Interviewer: The target is leptin from Poeciliinae: MCVPLALLFVSLMAAPECSSLPTKTDSIRSNIHNIVNIAQITLVHIDKLNNKTPLQVEVSTPPMNGLTDISLYLGHLDDELQSPFTNRLSQIQADVSSLDSRVRSLALMLDCPIQDKPSVEPRDLLFPDSQHYVTLAKVQHYLENLPSNEEKLKVC

The starting minibinder is: DPIRSIRQNPEEISTHFKIFRQLPEEAFSESMRKSYKEFLEKLSKELENASPEERRRVYRVINQ

Folding the sequences together gives this model.
């Protein structure tokens, strides 16, 4: 009984992996890891900016209770970063915008309630040119806590 | 406006003044200098008519 050699090669090279397709749970896990990675990369970019102008700025940020809270605050930070202050923040603007988009996408995958992204409005700031230092400190403070709150990315 | 801003948002004003004290002179843009000067000039005028209590509050916020 001779099995055709061509059938043997096809069987060895074509593993039937129907059950190896990504699940929703795998996609959620991958998105969470990407969000944490981008947050850590953003912190590295902020550290590089801070080395040029080391500032001690105290800020407070809201608690992370879940994706609804996190998406809301990232949306506010993204809105604050849309002001045309300086090109030096362009990398941080991109990083936070990416985080906002990814957290909102994850919230949608989990059917979490989320608010529409806040509209960009002109703001009457007393010190518009120095506001970016405050916003940068808020981003840093918030993202420093994100890796240790990874479990909050699994709930609303 | 400055005294009202300090009354309404003392933490914000204090934070900006902490930034101003920490920045090296070459990091001050011309527009930043202008905003800082305009705020202090208006504040100085408002303080002429302020009570001693309000003056102390303002100085505390700015120098914190």
């Amino acid at each position: 009984m001779c099995v055709p050699l061509a059938l043997l090669f096809v069987s060895l090279m074509a593993a039937p992996e129907c059950s190896s397709l990504p699940t929703k749970t795998d996609s959620i896990r991958s998105n969470i890891h990407n969000i944490v990675n981008i947050a850590q990369i953003t912190l590295v970019h902020i550290d590089k900016l801070n080395n040029k102008t080391p500032l001690q700025v105290e800020v407070s940020t809201p608690p992370m209770n879940g994706l609804t809270d996190i998406s809301l605050y990232l949306g506010h930070l993204d809105d604050e970063l849309q002001s045309p202050f300086t090109n030096r923040l362009s990398q941080i603007q991109a990083d936070v915008s990416s985080l906002d988009s990814r957290v909102r996408s994850l919230a949608l995958m989990l059917d979490c309630p989320i608010q529409d992204k806040p509209s960009v409005e002109p703001r009457d700031l007393l010190f518009p040119d120095s506001q970016h230092y405050v916003t940068l400190a808020k981003v840093q403070h918030y993202l420093e806590n994100l890796p240790s709150n990874e479990e909050k990315l699994k709930v609303c | 406006d400055p005294i009202r801003s300090i009354r309404q948002n003392p933490e914000e004003i204090s934070t900006h003044f902490k930034i101003f004290r920490q920045l090296p002179e070459e990091a001050f843009s011309e527009s930043m200098r202008k905003s800082y000067k305009e705020f202090l000039e208006k504040l100085s005028k408002e303080l002429e008519n302020a009570s001693p209590e309000e003056r102390r509050r303002v100085y505390r916020v700015i120098n914190q």

Designer: All the structures and binding effects here are predictions, not measurements.

Interviewer: In the binder, Leu23 is a loop residue resting on target Leu55 and Tyr133, and Tyr36, in helix 3, grazes target Phe127. Does L23E/Y36F gain or lose predicted affinity?

Designer: It loses predicted affinity. Phe36 packs against target Phe127, but Glu23 finds no steady partner. Putting a charge beside a hydrophobic patch may be the cost, though the changes aren't separated.

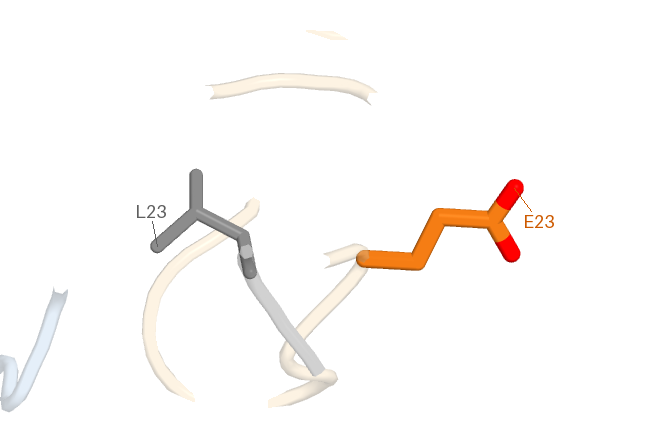
L23E with the old binder laid onto the new pose, in the close-up colours of gray for old side chains, orange for new and blue for any target residues drawn. Dashes in these pictures mark polar contacts in a single prediction; only those that persist from model to model count as bonds in the text.

Interviewer: His16, in helix 2, lies against target Phe127, Ser130 and Gln131, hydrogen bonding to the latter two. Is H16I a predicted gain, a loss or neutral?

Designer: A predicted loss, and the binder's placement becomes uncertain. Isoleucine cannot make those side-chain hydrogen bonds, which probably help locate the helix.

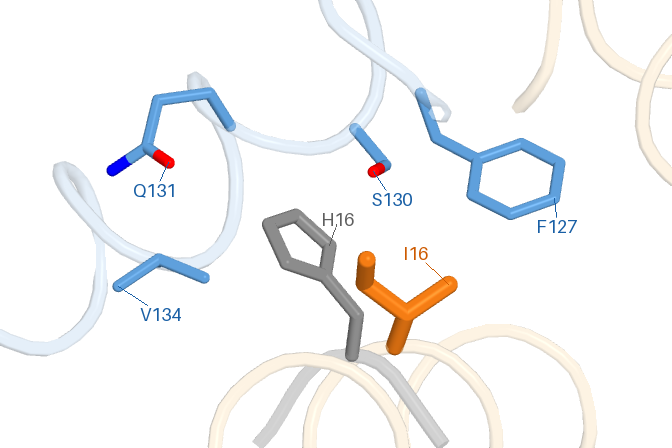
H16I with target Phe127, Ser130, Gln131 and Val134.

Interviewer: Pro24, in a loop, only brushes target Thr53. Would you keep P24L or drop it?

Designer: Drop it; predicted binding suffers badly, with no reliable pose. So faint a contact doesn't explain that. Perhaps proline's rigidity shapes the loop.

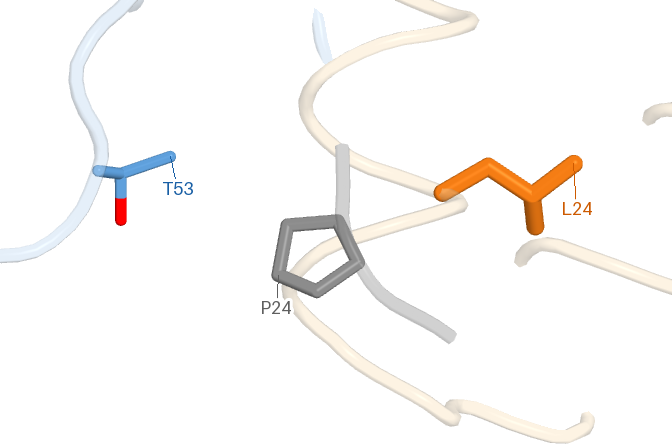
P24L laid onto the earlier design's pose, with target Thr53.

Interviewer: In helix 2, Ile13 skims target Leu126 and Phe127, while Ile19 packs against target Val57 and Tyr133. Would I13R/I19M be worth keeping?

Designer: No, predicted binding declines sharply, and the docking is uncertain. Arginine near hydrophobic residues or the longer methionine could be responsible.

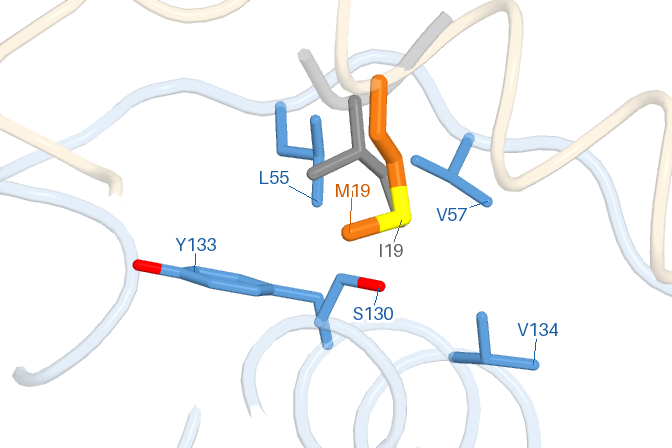
I19M with target Leu55, Val57, Ser130, Tyr133 and Val134.

Interviewer: Loop residue Ser29 just reaches target Asp129, and Phe39, in helix 3, rests on target Leu126 and Phe127. Does S29K/F39H raise or lower predicted affinity?

Designer: It lowers it, leaving no dependable model of the complex. The more polar histidine may suit that greasy patch poorly, but Lys29 could also contribute.

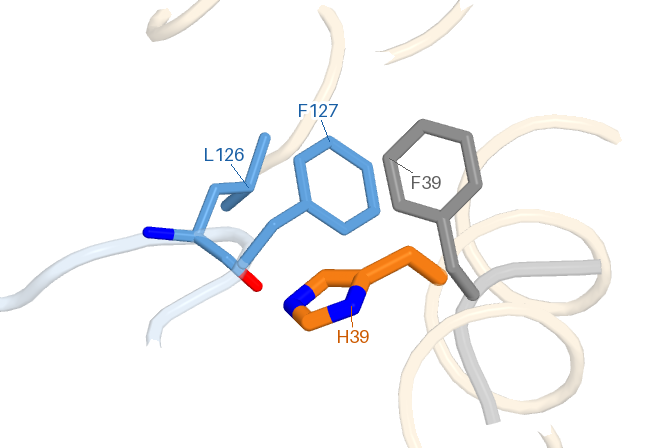
F39H with target Leu126 and Phe127.

Interviewer: Lys18, in helix 2, makes marginal contact with target Glu58. How would you label K18Q?

Designer: A predicted gain, so it becomes the working design. Gln18 packs against target Val57 and hydrogen bonds to the backbone of Glu58, as does binder Thr15. Some packing elsewhere is lost, but the amide seems to secure this target loop better than lysine did.

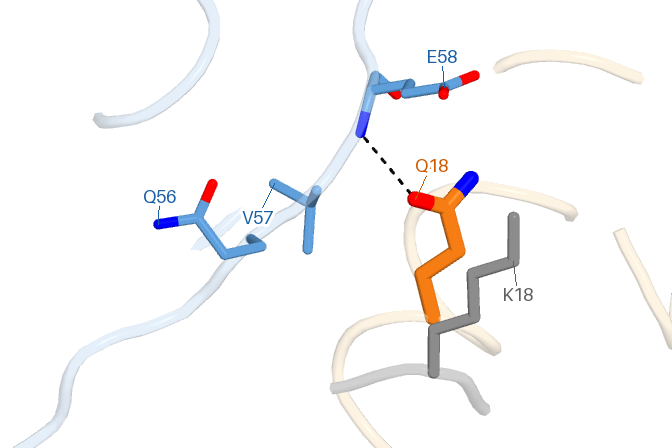
K18Q with target Gln56, Val57 and Glu58.

Interviewer: Leu23 covers target Leu55 and Tyr133, and Phe39 covers target Leu126 and Phe127. Keep or drop L23F/F39L?

Designer: Drop it; modelled binding is far weaker and the pose unreliable. Both positions stay hydrophobic, so size or shape probably matters at one or both.

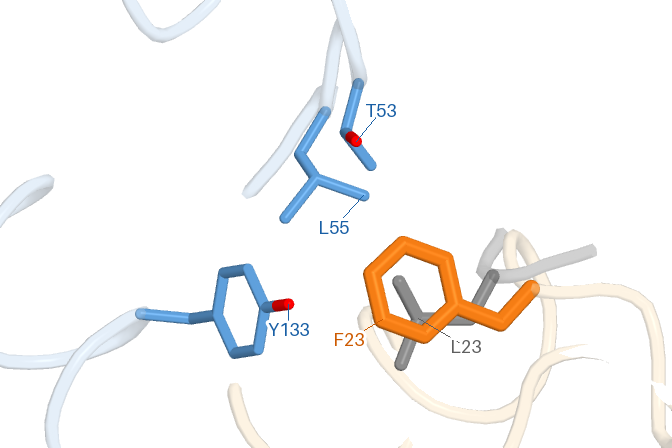
L23F with target Thr53, Leu55 and Tyr133.

Interviewer: In helix 2, Glu11 grazes target Ser60, while Thr15 contacts target Val57 and Val134 and bonds to the Glu58 backbone. Is E11D/T15A worth adopting?

Designer: Yes, predicted binding improves, and both changes join the working design. Asp11 packs against target Ser60, and Ala15 retains only the Val134 contact. Binder His16, Phe17 and Gln18 gain packing, so the shorter side chains may let the helix settle closer.

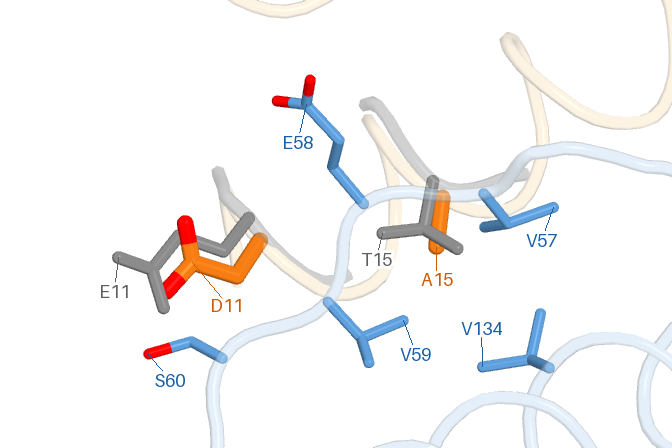
E11D/T15A with target Val57, Glu58, Val59, Ser60 and Val134.

Interviewer: Ala27, in a loop, scarcely meets target Tyr133. Does A27Y gain or lose affinity?

Designer: Neither, by the prediction, so alanine stays. Tyr27 reaches target Thr53 and hydrogen bonds to the backbone of Lys52, but these peripheral contacts apparently add little.

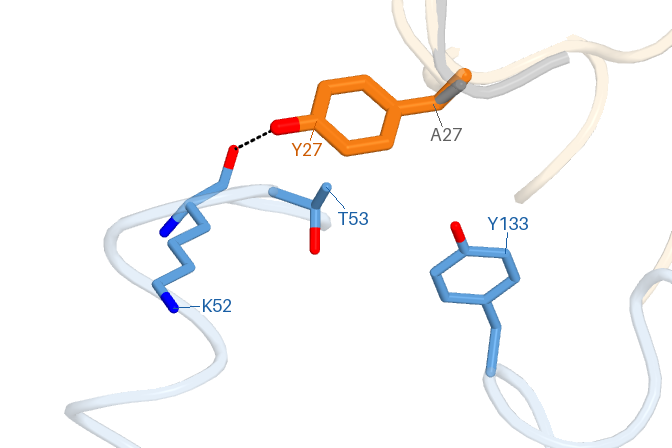
A27Y with target Lys52, Thr53 and Tyr133.

Interviewer: Glu12, in helix 2, hydrogen bonds to target Gln131 and forms a salt bridge with Lys138. Is E12Q a gain, a loss or neutral?

Designer: Neutral in the prediction, and Glu12 stays. Gln12 only skims those partners and target Val134. The salt bridge seems dispensable, perhaps because water competes for it.

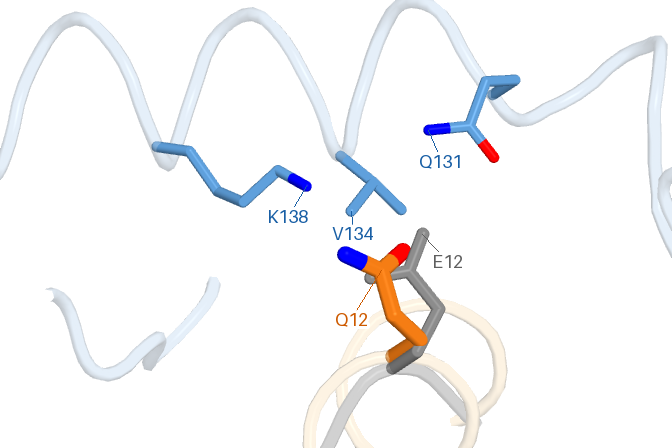
E12Q with target Gln131, Val134 and Lys138.

Interviewer: Ala15 sits against target Val134. Would you keep A15I?

Designer: Drop it; predicted binding suffers. Ile15 adds contact with target Val59, but binder His16 loses its hold on target Gln131 and its packing against Ser130. The extra bulk probably props the helix away.

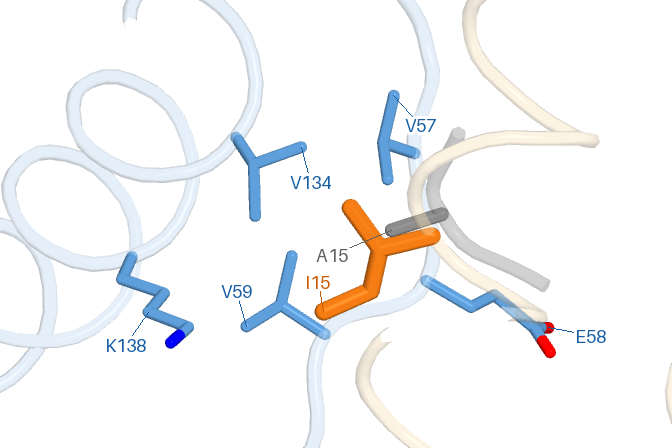
A15I with target Val57, Glu58, Val59, Val134 and Lys138.

Interviewer: Ser5, in helix 1, brushes target Leu126, and Phe39 now packs against target Phe127. Would S5K/F39L be worth keeping?

Designer: No, computed binding declines. Lys5 forms a salt bridge with target Asp124, and Leu39 touches target Leu126 and Phe127, so the contacts offer no clear explanation. Both designs containing F39L fare poorly, hinting that the aromatic ring matters, though neither isolates it.

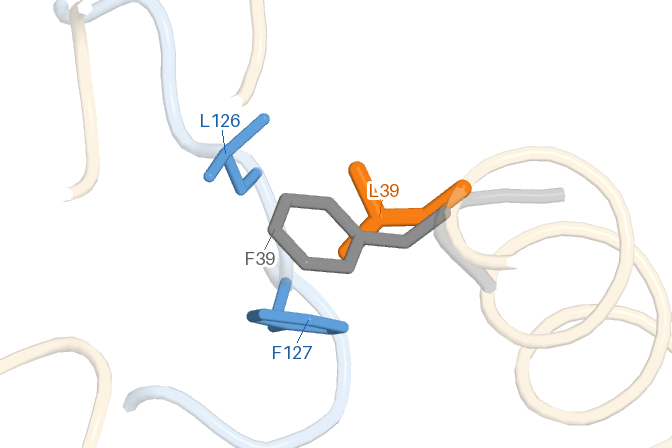
F39L with target Leu126 and Phe127.

Interviewer: Glu12 pairs with target Gln131 and Lys138. His16 bonds to target Ser130 and Gln131 and also touches Phe127 and Val134. Does E12Q/H16F gain or lose affinity?

Designer: It loses a great deal of predicted affinity. Gln12 hydrogen bonds to both old partners, and Phe16 keeps histidine's packing but not its hydrogen bonds. Since E12Q alone is neutral, H16F is the likely cause.

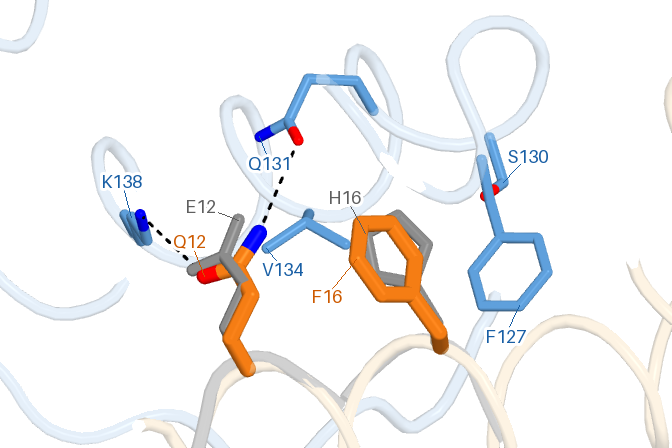
E12Q/H16F with target Phe127, Ser130, Gln131, Val134 and Lys138.

Interviewer: Asp11 rests on target Ser60, and Phe17, in helix 2, on target Phe127. How would you label D11L/F17V?

Designer: A large predicted loss. Leu11 still meets target Ser60, but Val17 has no stable contact, and packing against target Ser130 thins. Valine may be too short and is a poorer helix former, though Leu11 could share the blame.

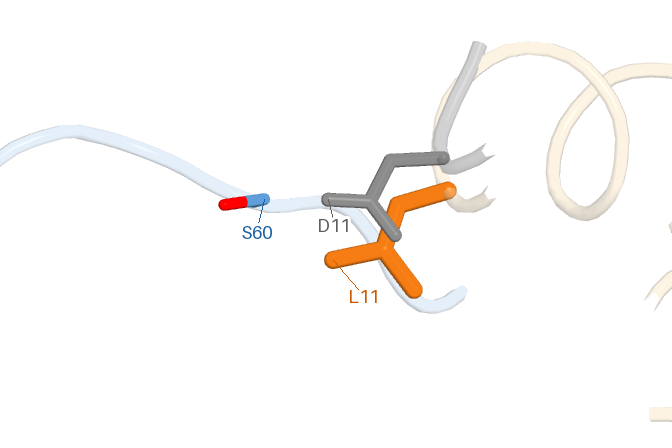
D11L with target Ser60.

Interviewer: Gln18 contacts target Val57 and Glu58, bonding to the latter's backbone, and Ser31, in helix 3, hydrogen bonds to target Asp129. Keep or drop Q18V/S31M?

Designer: Drop it; predicted binding suffers heavily. Val18 retains only target Val57, and Met31 just grazes Asp129. Neither side chain can hydrogen bond, which plausibly explains the fall.

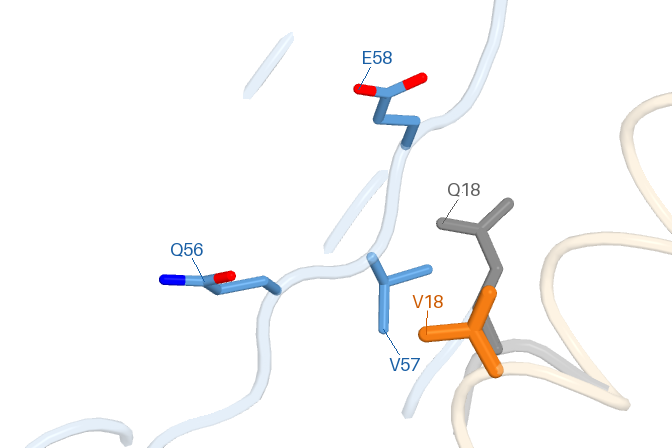
Q18V with target Gln56, Val57 and Glu58.

Interviewer: Ile19 now touches target Leu55, Val57, Tyr133 and Val134, while Met32, in helix 3, lies against target Asp129 and Ser130. Is I19V/M32E worth adopting?

Designer: Yes, predicted binding improves, making this the working design. Val19 packs against target Ser130 and Tyr133. Glu32 lies along target Phe127, Pro128 and Asp129, hydrogen bonding to the backbone of Asp129 and Ser130. Binder Ser29 replaces Ser31 in bonding to target Asp129. Backbone NH groups at a helix's start welcome a carboxylate, which may outweigh repulsion from Asp129, but neither change is isolated.

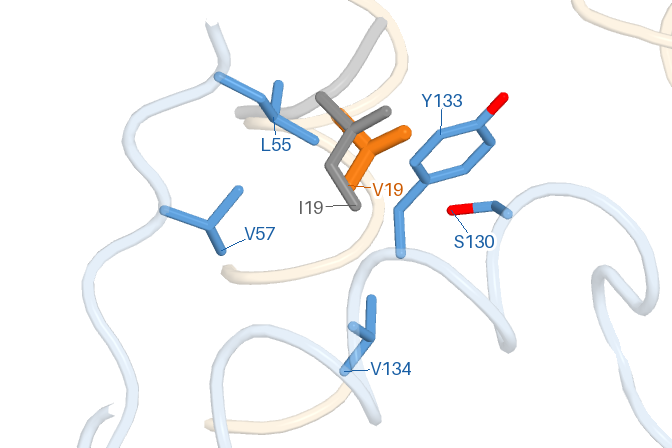
I19V with target Leu55, Val57, Ser130, Tyr133 and Val134.

Interviewer: His16 bonds to target Ser130 and Gln131, and Glu32 to the target backbone at Asp129 and Ser130. Does H16V/E32M gain or lose affinity?

Designer: It loses predicted affinity by a wide margin. Val16 touches only target Phe127, and Met32 packs without hydrogen bonding. Removing both polar anchors probably loosens the grip around target Ser130.

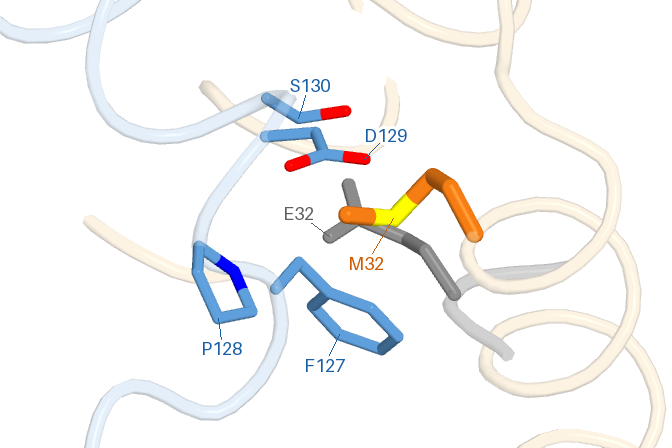
E32M with target Phe127, Pro128, Asp129 and Ser130.

Interviewer: Asp11 meets target Ser60, and His16 spans target Phe127, Ser130, Gln131 and Val134. Is D11T/H16F a gain, a loss or neutral?

Designer: A large predicted loss. Thr11 has no steady contact, and binder Glu12 loses its polar links. Phe16 again packs without hydrogen bonding, suggesting that a ring alone cannot replace histidine.

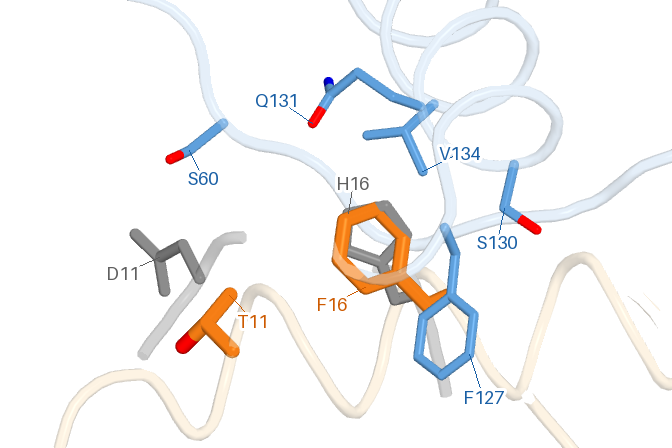
D11T/H16F with target Ser60, Phe127, Ser130, Gln131 and Val134.

Interviewer: Val19 rests on target Ser130 and Tyr133, and Ser29 bonds to target Asp129 through both side chain and backbone. Would you keep V19A/S29F?

Designer: Drop it; predicted binding is much weaker. Ala19 only brushes target Val57 and Ser130, Phe29 retains just the backbone bond, and binder Phe20 loses its packing. Either an underfilled site or the missing hydroxyl could be responsible.

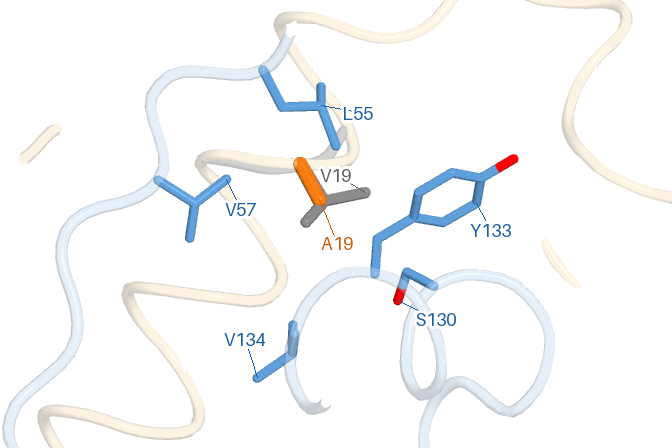
V19A with target Leu55, Val57, Ser130, Tyr133 and Val134.

Interviewer: Which design comes out best overall?

Designer: The one carrying E11D/T15A/K18Q/I19V/M32E, with a confidently modelled interface and far better predicted binding than the start: DPIRSIRQNPDEISAHFQVFRQLPEEAFSESERKSYKEFLEKLSKELENASPEERRRVYRVINQ

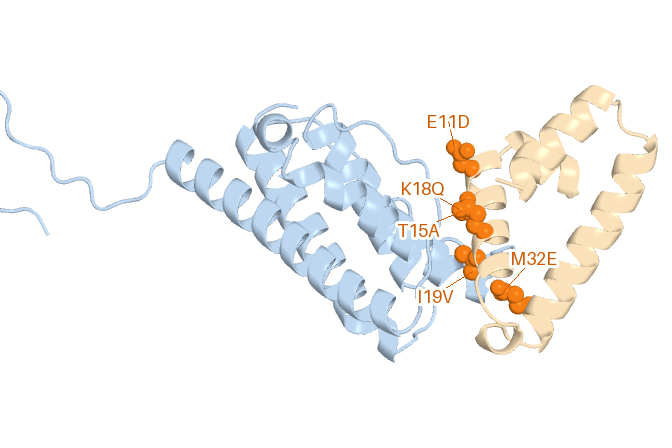
The final complex, with the target pale blue, the binder pale orange and side chains that differ from the start as orange spheres.

Interviewer: What does this target want from a binder?

Designer: The predictions favor polar anchors surrounded by well-fitted hydrophobic packing. Binder His16 bonds to target Ser130 and Gln131, and every design making it hydrophobic does worse. Glutamine at binder position 18 suits the backbone of target Glu58. Around target Asp129, the predictions favor Glu32 and a small hydrogen-bonding Ser29, though that evidence comes from paired changes.

For packing, they favor a small residue at 15 against target Val134, a medium branched one at 19 against Tyr133, and leucine at 23 against Leu55 and Tyr133. Binder Phe20, Tyr36 and Phe39 supply aromatic cover for target Phe127. Asp11, Phe17 and Pro24 look worth preserving, while the charge at 12 and extra contacts at 27 seem to matter little. Avoid bulk at 15, charge beside the hydrophobic patches, and trading the central hydrogen bonds for packing alone.